# Tuning a minibinder against a STAS domain-containing protein

The target is a STAS domain-containing protein: MERIPILRMGDFLLVTIQVDMHDRLAMTLQDDLTTRISKTGATGVLIDISALEIVDSFIGRMISNISAMSRVLDAQTVIVGMQPAVAITLVELGLTLPGVKTALDVEKGMQMLRVIGGGSVVPPESDGDDDRQEY

The starting binder is: MSFEEFARFFKEVYEELKKEGFTEEEFKKYLKYPEFESIVAKLIAEGEDPEAYKEYKKEALQFFREAKAENQ

Structure prediction before any mutation:
């Protein structure tokens, strides 16, 4: 069975959306992501769409479903690598993607997720007891 | 930048252009011009900065106005 790989990058998961996505592959990806977030406690999902030069309503709906599912599981979603023509098409499709961030590439997306996730449910071992930062 | 803020940018640009007599067909046509893609790339990269957001909105409006003038 073909599957989209889900890469673990610390507390985050990375998936790359491919040009040849079809219903079965997309549904499998959504199920796999749900399982991986639940099992690993991932706090962020990076969706890399840099391979997409053209998008349609199917891809748009898939991105929306993934982001909504991730938010229910308390994982923040960042879309990375969005080509300008793709960005315009996603807006034309009427997607709002509540709570989803955009970043230029994976490194910027991970940086954004560290900032967002750092303020949430992080066990405060030494940092909670001894805050010596002067800022 | 949030995707919601990204989508709002285009709605704001379109609503302003609509007041100037732009049709939805013209907006969709000029959106696809290569010159506009550079504005979108800058917005994705820097649009979190409120001053950059304002600057890129001005650039987008100017682009659409010039594109329409060239098609008269």
């Amino acid at each position: 069975m073909e599957r989209i790989p889900i890469l673990r990058m610390g507390d985050f998961l990375l998936v790359t959306i491919q040009v040849d996505m079809h219903d079965r592959l997309a549904m499998t990806l959504q199920d796999d992501l749900t399982t991986r977030i639940s099992k690993t406690g991932a706090t962020g999902v990076l969706i890399d769409i840099s391979a997409l030069e053209i998008v349609d309503s199917f891809i748009g709906r898939m991105i929306s479903n993934i982001s909504a599912m991730s938010r229910v599981l308390d994982a923040q979603t960042v879309i990375v690598g969005m080509q300008p023509a793709v960005a315009i098409t996603l807006v034309e499709l009427g997607l709002t993607l509540p709570g989803v961030k955009t970043a230029l590439d994976v490194e910027k997306g991970m940086q954004m997720l560290r900032v967002i996730g750092g303020g949430s449910v992080v066990p405060p071992e030494s940092d909670g007891d001894d805050d010596r930062q002067e800022y | 930048m949030s995707f919601e803020e990204f989508a709002r940018f285009f709605k704001e640009v379109y609503e302003e252009l609509k007041k100037e007599g732009f049709t939805e067909e013209e907006f969709k046509k000029y959106l696809k011009y290569p010159e506009f893609e550079s504005i979108v790339a800058k917005l994705i990269a820097e649009g979190e900065d409120p001053e950059a957001y304002k600057e890129y909105k001005k650039e987008a409006l100017q682009f659409f106005r010039e594109a329409k003038a060239e098609n008269q």

All structures and changes in binding here are computed, not measured.

## 1. K28A

The binder's Lys28 grazes the target's Glu92. Should we expect K28A to change binding? No, the prediction leaves it intact. Ala28 makes no lasting contact, but there was probably little to lose.

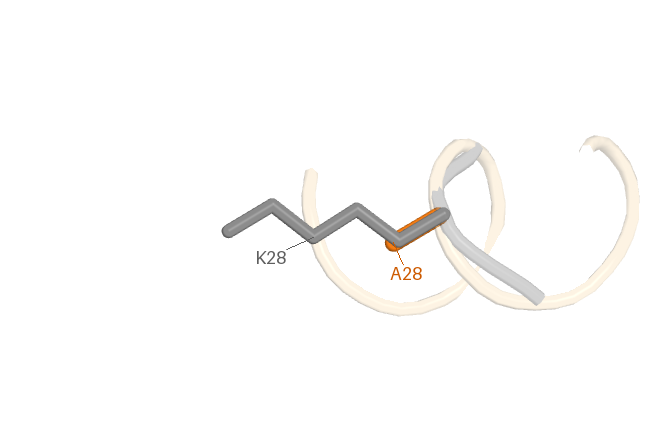
K28A, with the old binder overlaid on the new pose, the old side chain gray and the new orange; no target residue (blue in later close-ups) is near enough to draw. Each close-up shows one of several predicted models, with close polar atoms joined by dashes; some don't hold up in repeat predictions, and the text doesn't count them.

## 2. F6R

The binder's Phe6 rests against the target's Met82 and Ala87. Which way does predicted affinity move with F6R? Downward. This variant cannot be placed reliably, so its contacts are unknown, but a charge probably suits this nonpolar patch poorly.

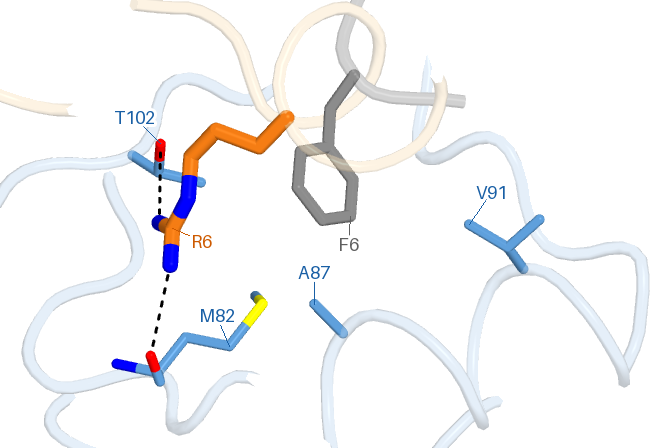
F6R with target residues Met82, Ala87, Val91 and Thr102.

## 3. E48I

Glu48, in a binder loop, has no stable contact with the target. Is E48I likely to improve, impair or maintain binding? It likely maintains it. Ile48 finds no partner either.

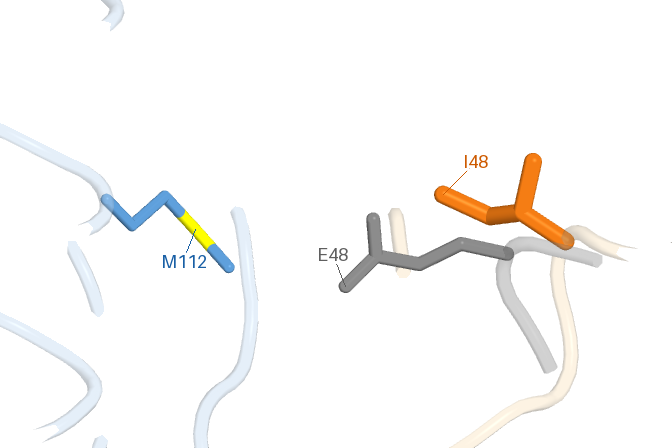
E48I with the target's Met112.

## 4. E4Q+A7G

In the binder's first helix, Glu4 brushes the target's Thr96, and Ala7 its Val91. Should E4Q+A7G alter binding? It is predicted to stay intact. Gln4 skims the target's Thr96, Pro98 and Gly99, while Gly7 loses touch. These light contacts seem to matter little.

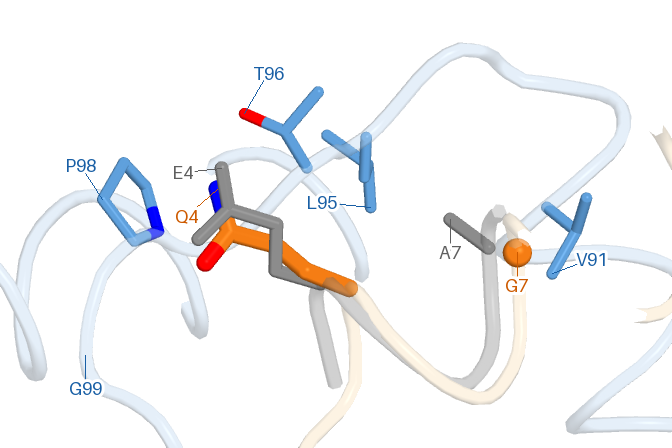
E4Q+A7G with target residues Val91, Leu95, Thr96, Pro98 and Gly99.

## 5. A7L

The binder's Ala7 only just reaches the target's Val91. Where does A7L take the modelled affinity? Nowhere much. Leu7 settles against Val91, but the added nonpolar contact brings no clear benefit.

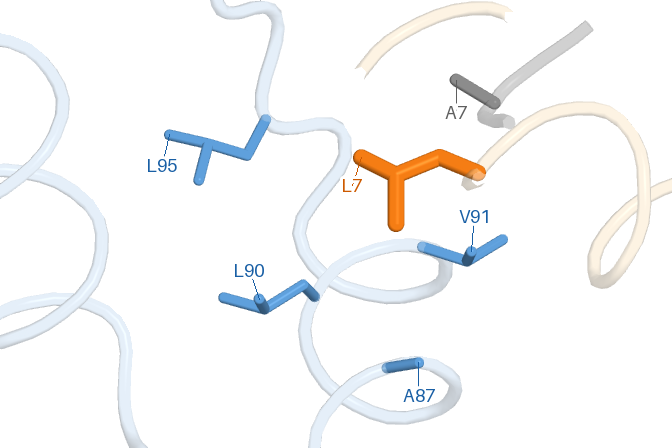
A7L with target residues Ala87, Leu90, Val91 and Leu95.

## 6. M1F+E48F

The binder's Met1 hydrogen-bonds through its backbone to the target's Thr102, while its Glu48 has no regular partner. Does M1F+E48F help, hurt or preserve binding? The prediction is about level, though doubtful, because the variant's position on the target is uncertain. The starting design remains the baseline.

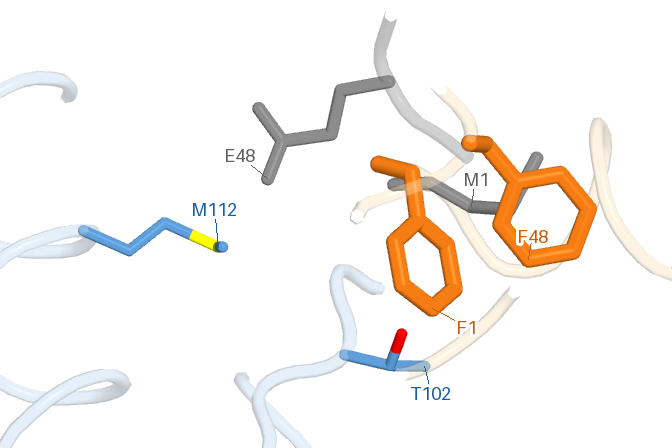
M1F+E48F with the target's Thr102 and Met112.

## 7. V40F

Val40, in the binder's third helix, leans on the target's Pro84. Should we expect V40F to change binding? Yes, the prediction is far better, and this variant becomes the baseline.

Phe40 spreads across the target's Met82, Gln83, Pro84 and Ala87, so its ring probably covers surface that valine cannot reach. Elsewhere, the binder's Phe3 gains contact with the target's Val91, Ile44 meets the target's Thr102, and Glu48 forms a salt bridge to the target's Lys101.

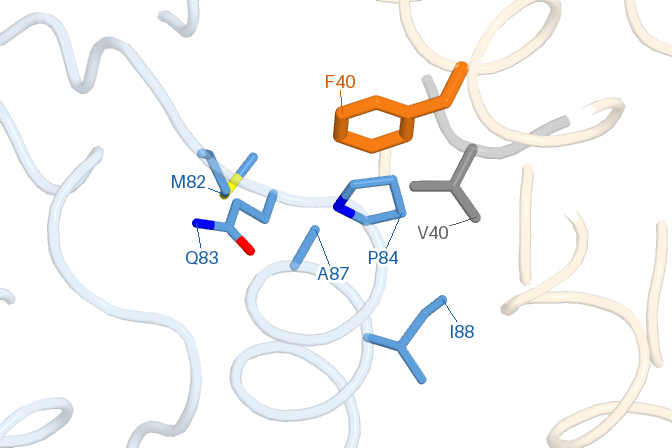
V40F with target residues Met82, Gln83, Pro84, Ala87 and Ile88.

## 8. K28A+A45G

In this baseline, the binder's Lys28 forms a salt bridge with the target's Glu92, and Ala45 grazes the target's Leu104. Which direction does predicted affinity take with K28A+A45G? Down, so the baseline stays.

Neither new residue holds a contact. K28A was harmless earlier, but now it removes a salt bridge, and glycine may also loosen the third helix. Either could be responsible.

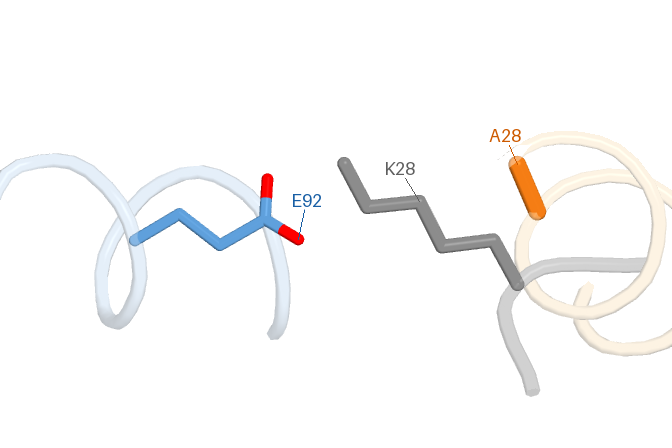
K28A with the target's Glu92.

## 9. E37K

The binder's Glu37 lightly touches the target's Pro84. Is E37K likely to strengthen, weaken or maintain binding? It likely maintains it. Lys37 lies more closely against Pro84, which has no charge and presumably cares little about the reversal.

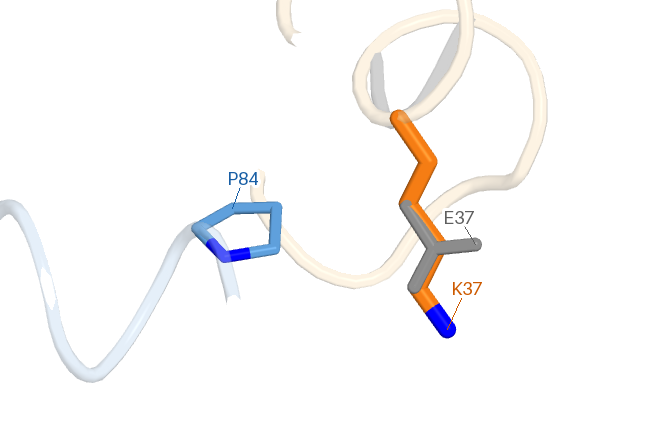
E37K with the target's Pro84.

## 10. L31Q+E48K

Leu31, in the binder's second helix, sits against the target's Ile88, and Glu48 pairs with the target's Lys101. Should L31Q+E48K leave binding intact? No, it is predicted to be far worse, and the pair is dropped.

Gln31 merely brushes the target's Pro84 and Ala85, Lys48 has no partner, and the binder's Lys28 loses its salt bridge too. Giving up nonpolar contact with Ile88 and putting a positive charge near Lys101 could both be costly, but this variant cannot separate them.

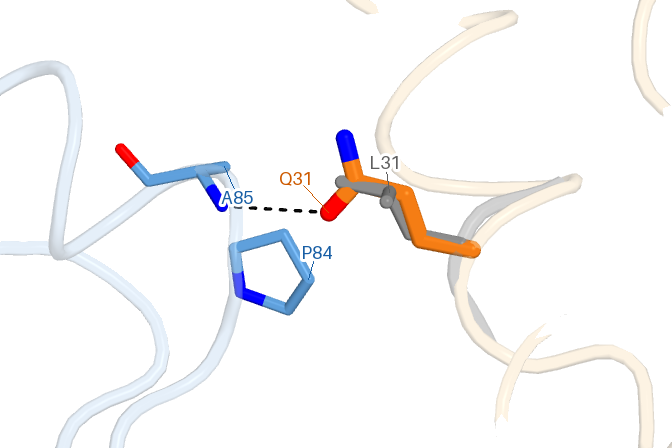
L31Q with the target's Pro84 and Ala85, the old binder overlaid on the new pose.

## 11. L31F

The baseline still has Leu31 against the target's Ile88. Which way does computed affinity go with L31F? It stays put. Phe31 keeps that contact and adds the target's Pro84, suggesting that either hydrophobic side chain does the job.

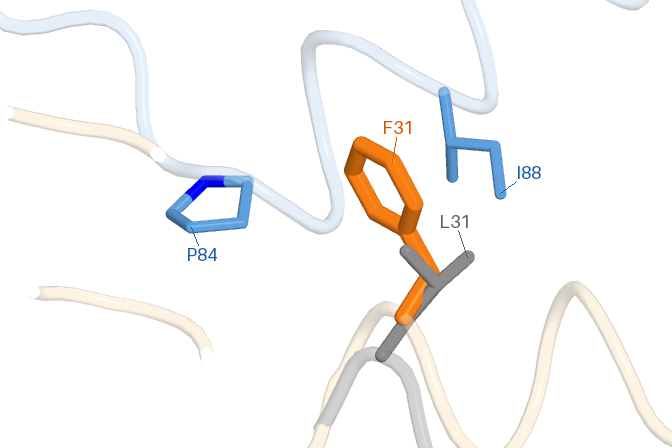
L31F with the target's Pro84 and Ile88.

## 12. F6L

The binder's Phe6 now lies against the target's Ala87 and Val91. Does F6L improve, impair or maintain binding? The prediction improves greatly, making this the new baseline.

Leu6 only skims the target's Met82, Ala87 and Thr102, and the binder's Phe40 loses contact with Met82, so the contacts do not explain the gain. Perhaps a smaller side chain eases crowding while staying nonpolar, unlike arginine.

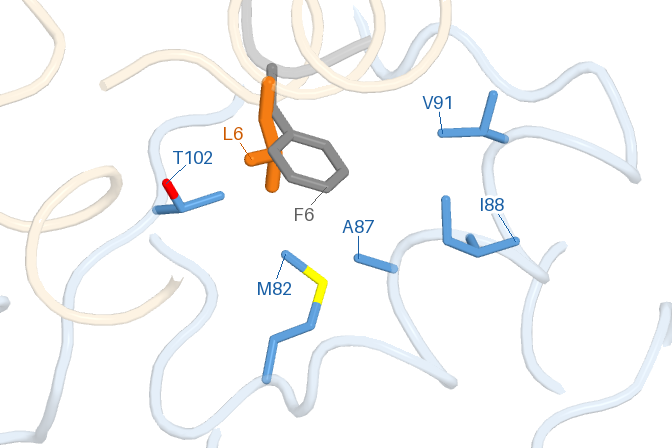
F6L with target residues Met82, Ala87, Ile88, Val91 and Thr102.

## 13. F3W+F10M

The binder's Phe3 nestles among the target's Met82, Leu90, Val91, Thr96, Leu97 and Thr102, with a backbone hydrogen bond to Val100. Its Phe10 touches the target's Ile88. Should we expect F3W+F10M to change binding? Yes, for the better in the prediction, and both mutations join the baseline.

Trp3 keeps those contacts, adds packing against the target's Ala87 and Val100, and hydrogen-bonds to the backbone of its Leu95. Met10 stays on Ile88. Tryptophan's larger ring and NH donor plausibly suit this pocket, but neither mutation is tested alone.

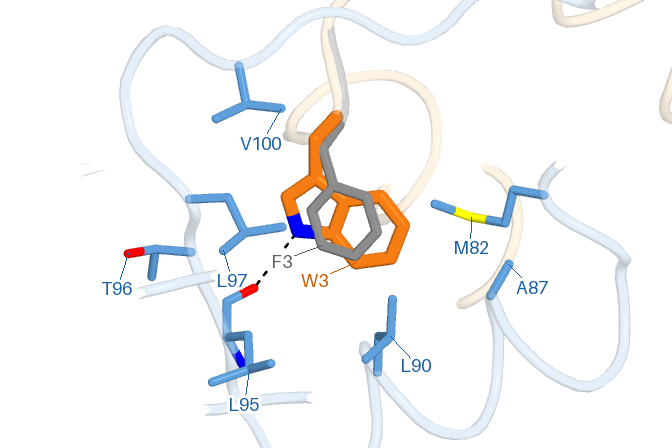
F3W with target residues Met82, Ala87, Leu90, Leu95, Thr96, Leu97 and Val100.

## 14. K11R

The binder's Lys11 just reaches the target's Val91. Where does predicted affinity move with K11R? It holds steady. Arg11 makes fuller contact with Val91, but valine offers its charged tip nothing to pair with.

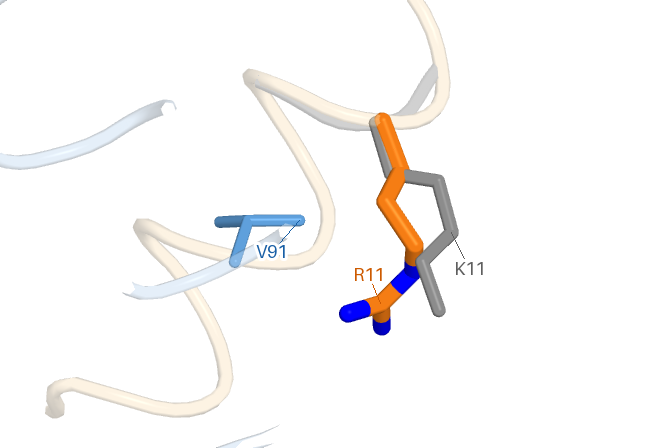
K11R with the target's Val91.

## 15. K28H+K32N

The binder's Lys28 bridges to the target's Glu92, and Lys32 rests on the target's Ala85. Is K28H+K32N likely to help, hurt or maintain binding? It likely maintains it. His28 hydrogen-bonds to Glu92 and touches the target's Ile88, while Asn32 only grazes Ala85. The hydrogen bond may stand in for the salt bridge.

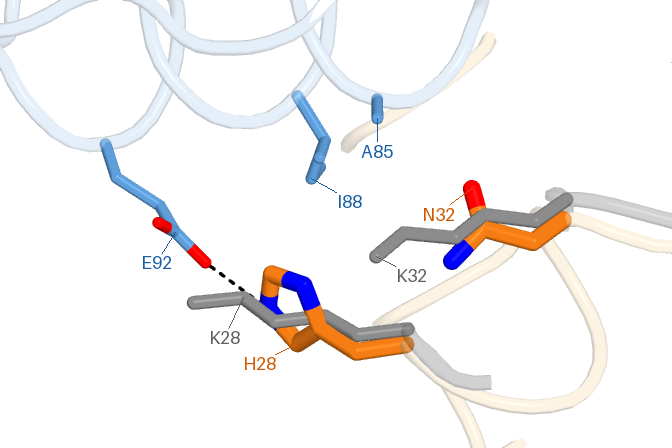
K28H+K32N with target residues Ala85, Ile88 and Glu92.

## 16. K28H+A45E

The baseline keeps Lys28 paired with the target's Glu92, and Ala45 brushing the target's Leu104. Should K28H+A45E change binding? It is predicted to stay about the same. His28 again hydrogen-bonds to Glu92, while Glu45 lies against the target's Leu104 and forms a salt bridge with its Lys108. Exposed salt bridges often add little, since water competes for both charges.

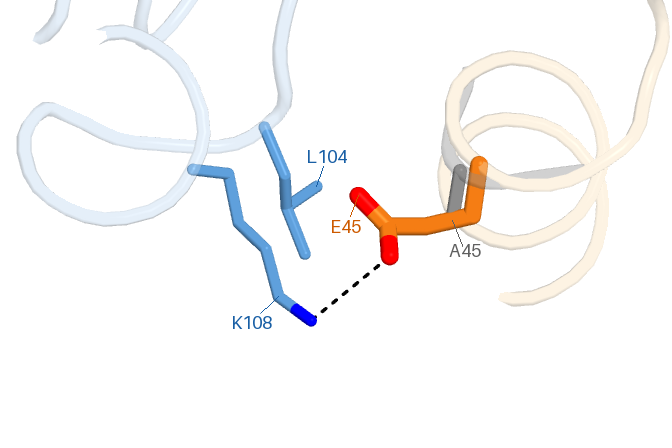
A45E with the target's Leu104 and Lys108.

## What this target wants

The best design is variant 13, which carries F3W+F6L+F10M+V40F. It is predicted to bind far better than the start, with a confidently modelled interface.

Its sequence is: MSWEELARFMKEVYEELKKEGFTEEEFKKYLKYPEFESIFAKLIAEGEDPEAYKEYKKEALQFFREAKAENQ

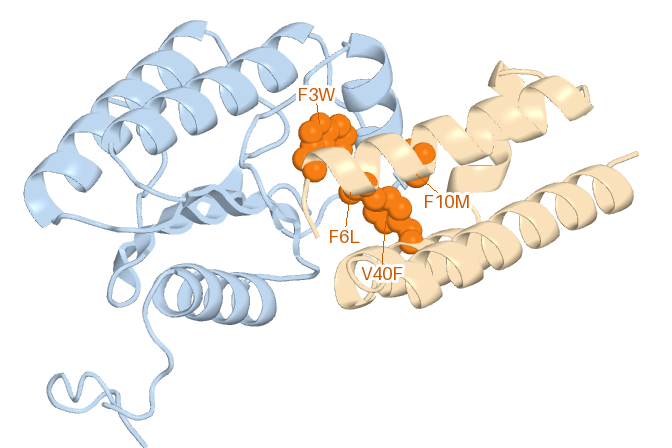
The final complex, with the target pale blue, the binder pale orange and side chains that differ from the start as orange spheres.

The predictions favor a largely hydrophobic interface. On the binder, they favor a large aromatic at position 3, in the pocket lined by the target's Met82, Leu90 and Leu97, and phenylalanine at 40, over the target's Pro84 and Ala87. With Phe40 present, position 6 does best with the more compact leucine. Leucine or phenylalanine at 31 covers the target's Ile88, helped by methionine at 10.

Around this core, the favored binder keeps backbone hydrogen bonds to the target's Val100 and Thr102, lysine or histidine at 28 facing the target's Glu92, and glutamate at 48 facing its Lys101.

The predictions argue against arginine at binder position 6 and against the pairs L31Q+E48K and K28A+A45G. Extra contact at binder positions 7, 11, 37 and 45 brings no clear predicted gain.